Designing a nanobody against ThiS

The site on the sulfur carrier protein ThiS from Bacteroidota poses a problem of mixed chemistry. A loop and a neighbouring helix present hydrophobic side chains among lysines and glutamates, so a binder must cover nonpolar surface without stranding charges or backbone groups away from water.

Target sequence: MEILLNNKPDKIEGFKKLTVKELLNLKKYTYKMLIVRVNDKTVKSDDYEKTYIKEGDNVAVIHLMTGG

Starting nanobody: QVQLVESGGGSVQAGGSLRLSCAASGQTSKLLLLGWFRQAPGKEREGVAALRVYGGLTYYADSVKGRFTVSLDNAKNTVYLQMNSLKPEDTALYYCAASNYIDDDDPLGVNYDYWGQGTQVTVSA

Folding the sequences together gives this model.
């Protein structure tokens, strides 16, 4: 499947759909302070395991680097 | 290629517990779905439990729900099946399986890419 990830096309093999949690683990976005959006809707961390990403979705993962 | 090696089988009385292990080696980086299957004498191989590698979602056959737990140790490339409250009908050859893709419609189906040789579990009354 293919998505837009942080404004770049990204090809993900072996899935028809995947959860936000799966995407974060696959891409190694394991930082504590993340903002995740799927099609411009913010996904809270409690919802990572139950929010699906599918073909053509626009996904943003933003690492909040505060306090250095 | 991926190699799967099961261990932890044995004999136990009804009500007892066993933990099966499955060590994966080879080209494991593309594995997305891990499963446990079993086959009793004279019966078809059936799915018991499955786990999505990156999401931690699990699936269980109705006959084992609440009694069996599948888990993954990524650092050791090892999947486990904790089997509690064992019954004589759980007696079977247990297989580990792995796949490079996920069939969302049938995660307990036998259409996995790689298979182990099996470990025997025997539960006596």

Numbering is sequential along each chain, rather than by an antibody convention. Nothing here is measured: the structures are predicted, and each outcome is judged by a model's score for the interface.

The nanobody's CDR1 and CDR3 meet the target loop around Gly14 and Phe15, while CDR2 meets the helix bearing Glu22, Asn25 and Leu26. Each design mutates the incumbent, the best sequence so far, and is compared with it.

1. The first mutation puts phenylalanine in place of the binder's Tyr101, a CDR3 residue resting against target Gly14. The two designs are about level by the score, and the incumbent stays. Phenylalanine keeps the Gly14 contact, which suggests that the ring does the work and the hydroxyl adds little.

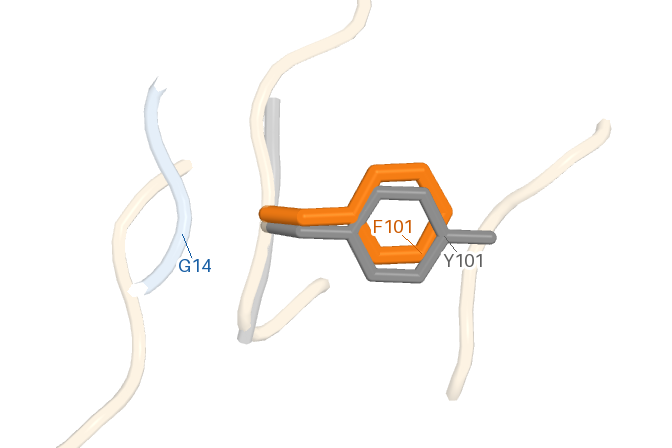
Phenylalanine in place of Tyr101 beside target Gly14, with the old side chain gray, the new one orange and target residues blue. Dashes in these pictures mark polar contacts in a single prediction; only those that persist from model to model count as bonds in the text.

2. In CDR1, glutamine goes in place of Leu32, which lies against the target's Gly14 and Phe15. This design is far inferior by the score, and the model finds no convincing way to dock it. A polar amide is probably a poor partner for the phenyl ring, giving up water without gaining hydrogen bonds in return.

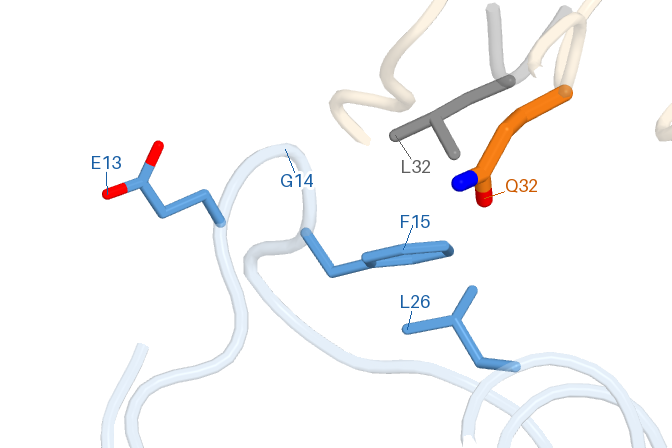
Glutamine in place of Leu32, with target Glu13, Gly14, Phe15 and Leu26.

3. Next comes tyrosine in place of Ile102, a CDR3 residue that touches target Phe15 and shares a backbone-to-backbone hydrogen bond with Gly14. By the score the result is much inferior. No reliable complex emerges. With the main chain held so close to the target, a long, rigid ring may not fit without pulling that bond apart.

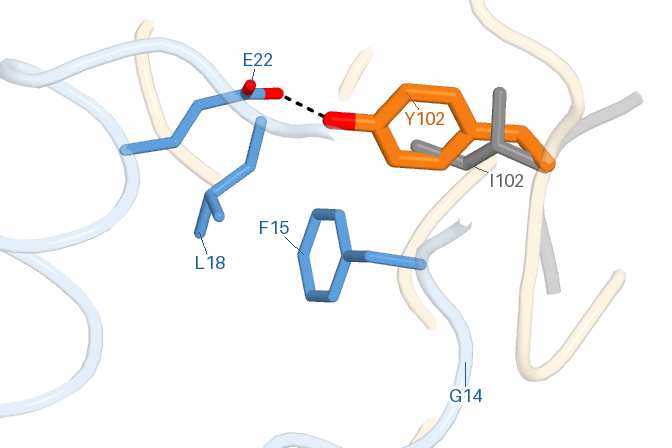
Tyrosine in place of Ile102, with target Gly14, Phe15, Leu18 and Glu22.

4. This design has arginine in place of Tyr54, in CDR2. The tyrosine lies across Glu22, Asn25 and Leu26 of the target helix and makes a backbone hydrogen bond with Asn25. The mutant is inferior by a wide margin, with no trustworthy pose. Although Glu22 offers an opposite charge, the position seems to need nonpolar surface against Leu26 and the neighbouring side-chain stems.

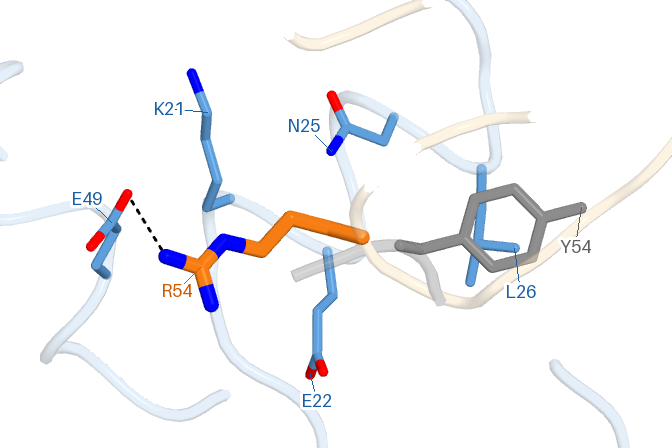
Arginine in place of Tyr54, with target Lys21, Glu22, Asn25, Leu26 and Glu49.

5. At the same helix contact, lysine goes in place of Tyr54. The score makes it far inferior to the incumbent, and its placement is uncertain. Lysine's methylenes apparently cannot stand in for the ring when they end in a charge that needs solvating.

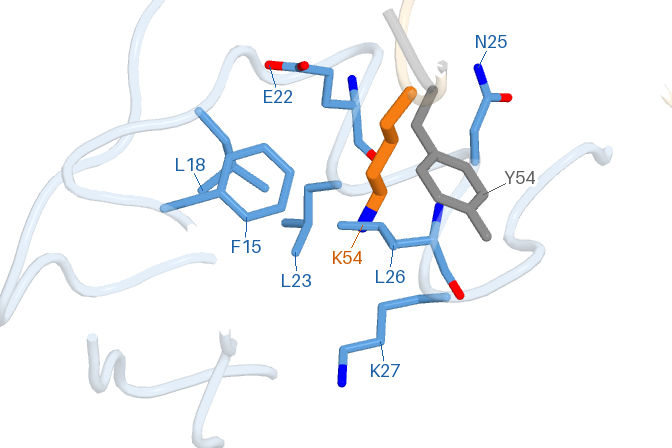
Lysine in place of Tyr54, laid onto the earlier design's pose, with target Glu22, Asn25 and Leu26.

6. Alanine in place of Ser99 alters a CDR3 position with no persistent target contact. The score is essentially unchanged, so serine stays. Alanine makes no lasting contact either, and the lost hydroxyl seems unimportant to the interface.

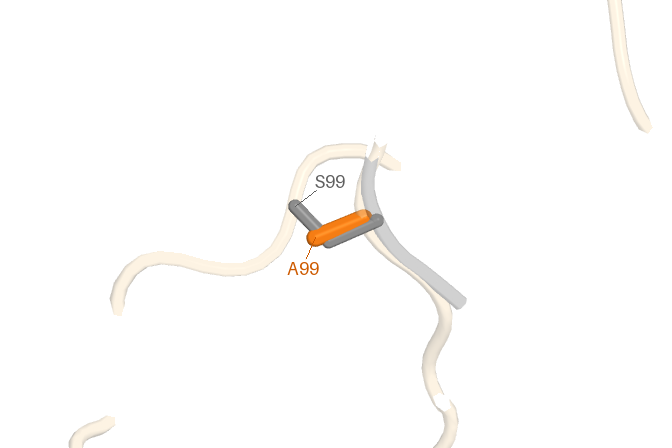
Alanine in place of Ser99, with no target residue near enough to draw.

7. Aspartate in place of Tyr54 brings a short acid to where the ring meets target Glu22, Asn25 and Leu26. The design proves greatly inferior by the score. It has no dependable docking, plausibly because aspartate covers little of Leu26 and repels Glu22. Neither sign of charge has suited this position.

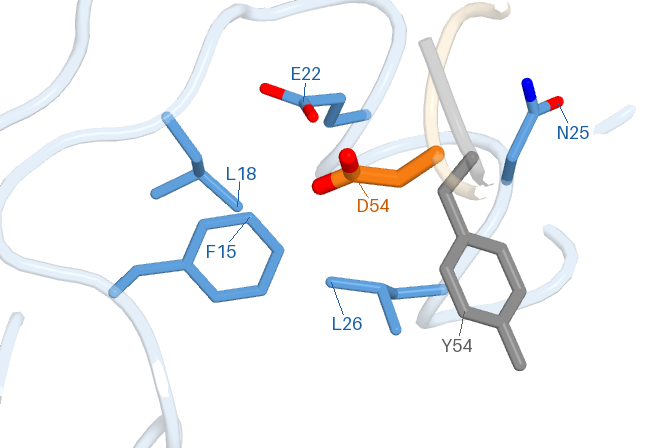
Aspartate in place of Tyr54, laid onto the earlier design's pose, with target Glu22, Asn25 and Leu26.

8. Three mutations arrive together: leucine in place of Tyr54, methionine in place of Leu57, and arginine in place of Asp104. Tyr54 covers the helix, Leu57 in CDR2 grazes target Thr19, Glu49 and Tyr52, and Asp104 in CDR3 leans on target Lys17. The combination is far inferior by the score and cannot be docked with confidence. Arginine beside a lysine is a reasonable suspect, but this design cannot separate the three effects.

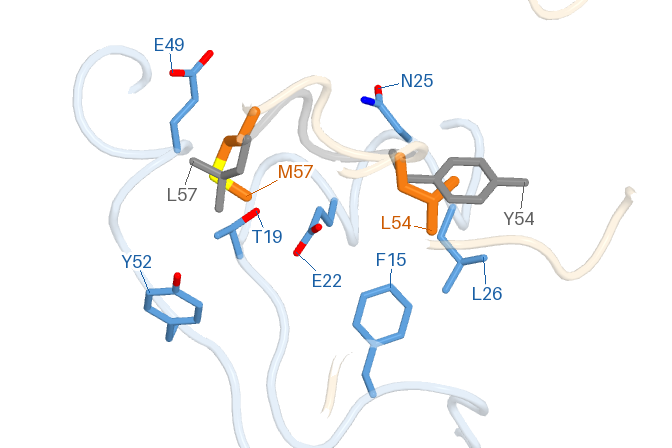
Leucine in place of Tyr54 and methionine in place of Leu57, with target Thr19, Glu22, Asn25, Leu26, Glu49 and Tyr52.

9. Here the only mutation is proline in place of Leu57, which brushes the target's Thr19, Glu49 and Tyr52. The design is superior by the score and becomes the incumbent. Proline touches those residues just as lightly, and the gains lie nearby. The binder's Gly55 makes a backbone hydrogen bond with target Thr19, and its Arg52, already salt-bridged to Glu22, now also packs against that residue. Proline restricts the backbone, so it may hold CDR2 in a shape that fits the target.

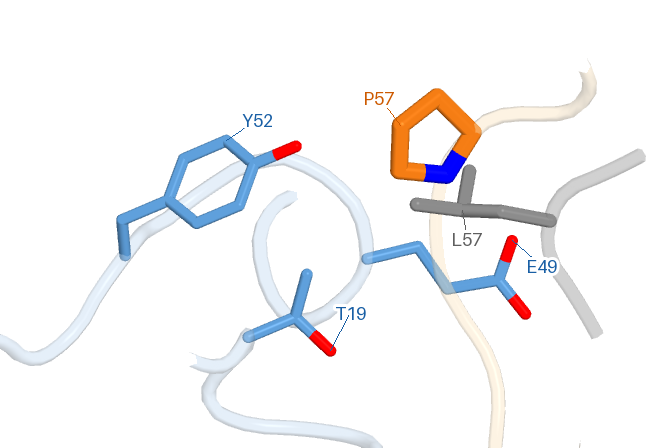
Proline in place of Leu57, with target Thr19, Glu49 and Tyr52.

10. With Pro57 carried forward, phenylalanine goes in place of Leu32, against target Gly14 and Phe15. By the score this is the superior design, and it takes over as incumbent. Phe32 keeps both contacts, and the binder's Tyr101 now reaches Phe15 too. The larger ring probably completes an aromatic cluster, a hydrophobic preference consistent with the glutamine result.

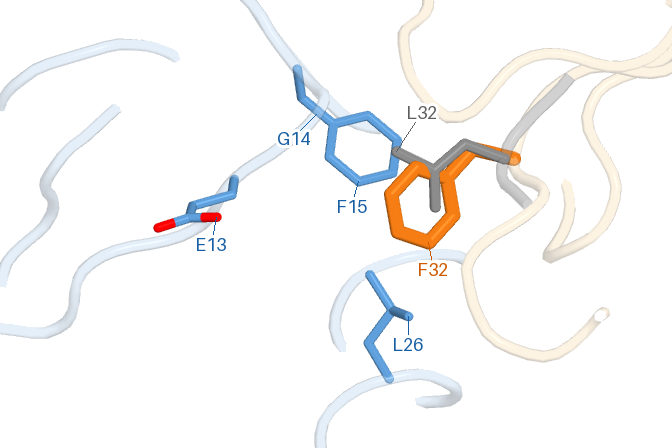
Phenylalanine in place of Leu32, with target Glu13, Gly14, Phe15 and Leu26.

11. Leucine in place of Val110 enlarges a CDR3 residue that has no steady hold on the target. The score barely distinguishes it from the incumbent, and the mutation is not kept. Leucine likewise stays clear of the interface, so its extra carbon presumably has no target surface to cover.

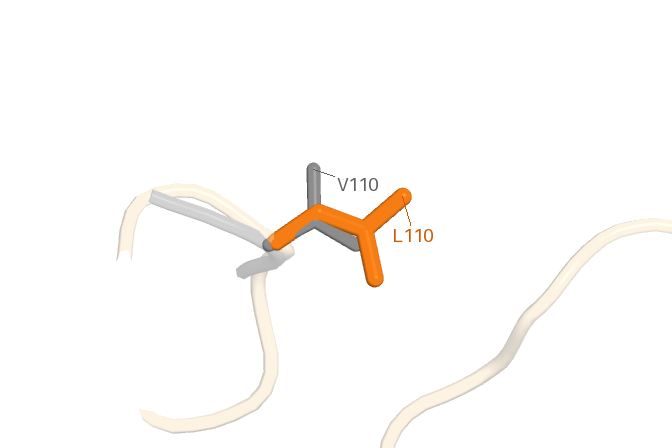
Leucine in place of Val110, with no target residue close enough to show.

12. This design combines lysine in place of Arg52, glutamine in place of Asn100, and phenylalanine in place of Asp105. In the incumbent, Arg52 of CDR2 packs and pairs with target Glu22 and hydrogen-bonds to the Lys17 backbone. In CDR3, Asn100 just reaches Gly14 and Asp105 skims Lys16. The triple mutant is heavily inferior by the score, and no credible pose remains. Lysine keeps the charge but may be unable to bridge two partners as a guanidinium does, though either other mutation could be responsible.

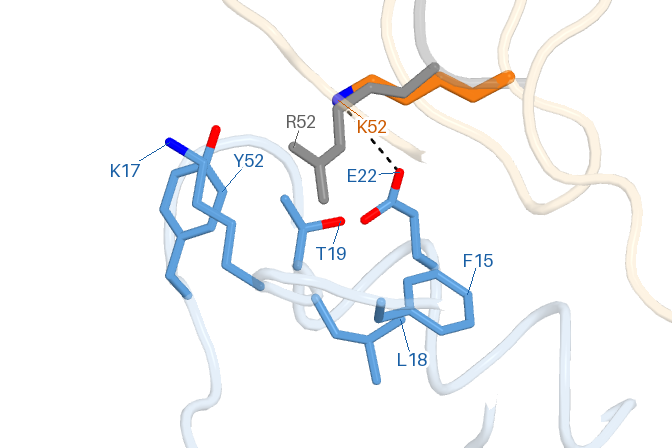
Lysine in place of Arg52, with target Lys17, Leu18, Thr19 and Glu22.

13. Serine in place of Tyr54 puts a small, neutral side chain where the ring lies on target Glu22, Asn25 and Leu26. The score rates it much inferior, and the docking is again unreliable. Unwanted charge therefore cannot be the whole explanation at this position; losing nonpolar coverage of the helix probably matters too.

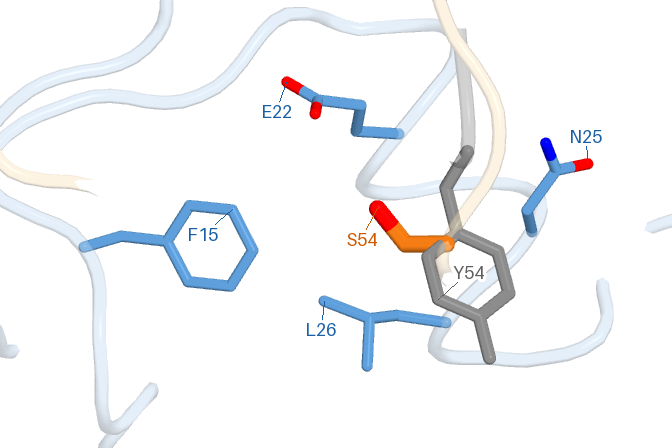
Serine in place of Tyr54, with target Phe15, Glu22, Asn25 and Leu26.

14. The mutations here are leucine in place of Tyr54, leucine in place of Val110, and lysine in place of Tyr112. Only Tyr54, on the helix, has steady target contacts; the other two are in CDR3. This design is superior by the score, and all three pass into the new incumbent. Leu54 preserves the packing on target Glu22, Asn25 and Leu26 and the backbone hydrogen bond with Asn25, while the binder's Phe32 now reaches Leu26. Leu110 and Lys112 remain off the interface. Leucine may leave Phe32 more room, but the gain cannot be assigned to one mutation. Its acceptance here suggests that design 8 suffered from its other mutations or its different background.

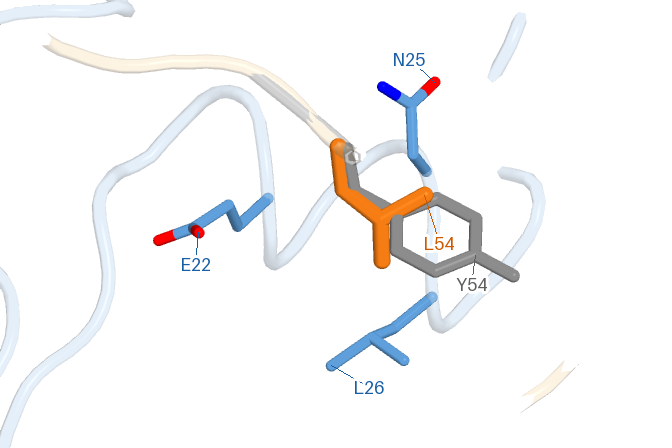
Leucine in place of Tyr54, with target Glu22, Asn25 and Leu26.

15. Isoleucine in place of Arg52 changes the residue that links target Glu22 and the Lys17 backbone. Against the incumbent it is far inferior by the score. The model cannot place it securely, probably because a short hydrocarbon supplies neither the salt bridge nor the hydrogen bond. As a single mutation, it ties the loss directly to this position.

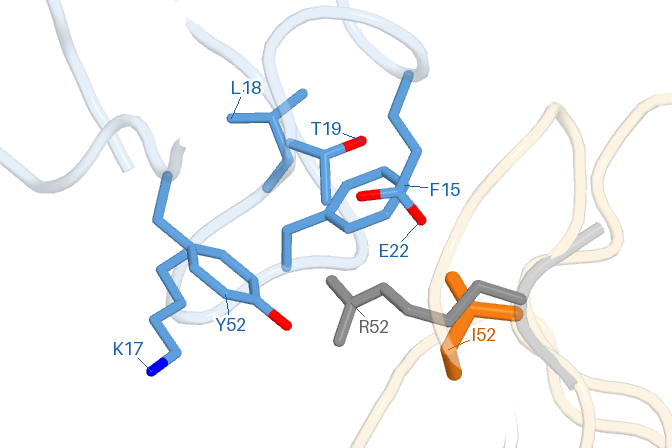
Isoleucine in place of Arg52, laid onto the earlier design's pose, with target Lys17, Thr19 and Glu22.

16. Tyrosine in place of Arg52 comes with leucine in place of Asn100 and tryptophan in place of Tyr101. Arg52 holds target Glu22 and the Lys17 backbone, Asn100 grazes Gly14, and Tyr101 rests on Gly14 and Phe15. By the score the design is greatly inferior, and it lacks a convincing pose. Losing the arginine could be enough, although crowding by tryptophan or an effect of Leu100 cannot be excluded.

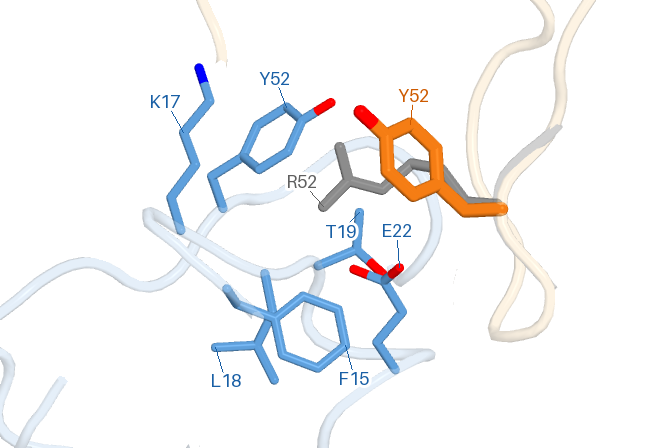
Tyrosine in place of Arg52, with target Phe15, Lys17, Thr19 and Glu22.

The best design overall is design 14, which differs from the start in carrying Phe32, Leu54, Pro57, Leu110 and Lys112. It is far superior to the starting nanobody by the score, and its interface is predicted with confidence.

Final nanobody: QVQLVESGGGSVQAGGSLRLSCAASGQTSKLFLLGWFRQAPGKEREGVAALRVLGGPTYYADSVKGRFTVSLDNAKNTVYLQMNSLKPEDTALYYCAASNYIDDDDPLGLNKDYWGQGTQVTVSA

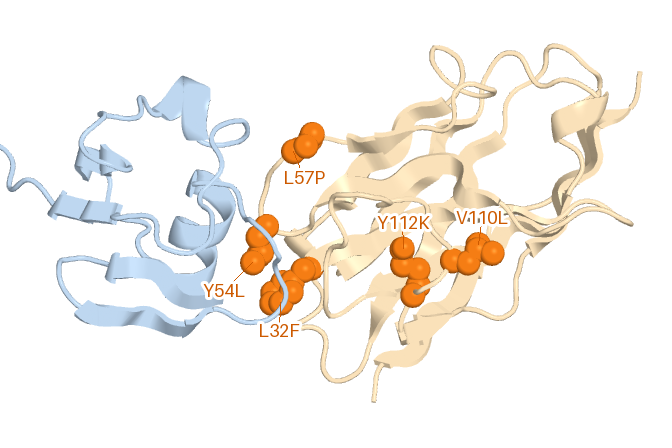
The final complex, with the target pale blue, the binder pale orange and side chains that differ from the start as orange spheres.

The predictions favor a binder that covers the target's Gly14, Phe15 and Leu26 with nonpolar side chains. On the binder, that means phenylalanine at 32, a ring at 101 with or without its hydroxyl, and isoleucine at 102, whose backbone pairs with Gly14. Position 54 needs substantial hydrophobic surface against the helix, which either leucine or tyrosine supplies.

Alongside this patch, the models favor Arg52, joining target Glu22 to the Lys17 backbone, and Pro57, which appears to help Gly55 bond with target Thr19. The binder's Asp104 rests on target Lys17, and its Asp105 forms a salt bridge with Lys16 in the final model, although neither aspartate is tested alone. Conservative mutations at 99 and 110 make little difference. The predictions argue against glutamine at 32, a charged or small polar residue at 54, a bulky ring at 102, and giving up the arginine at 52.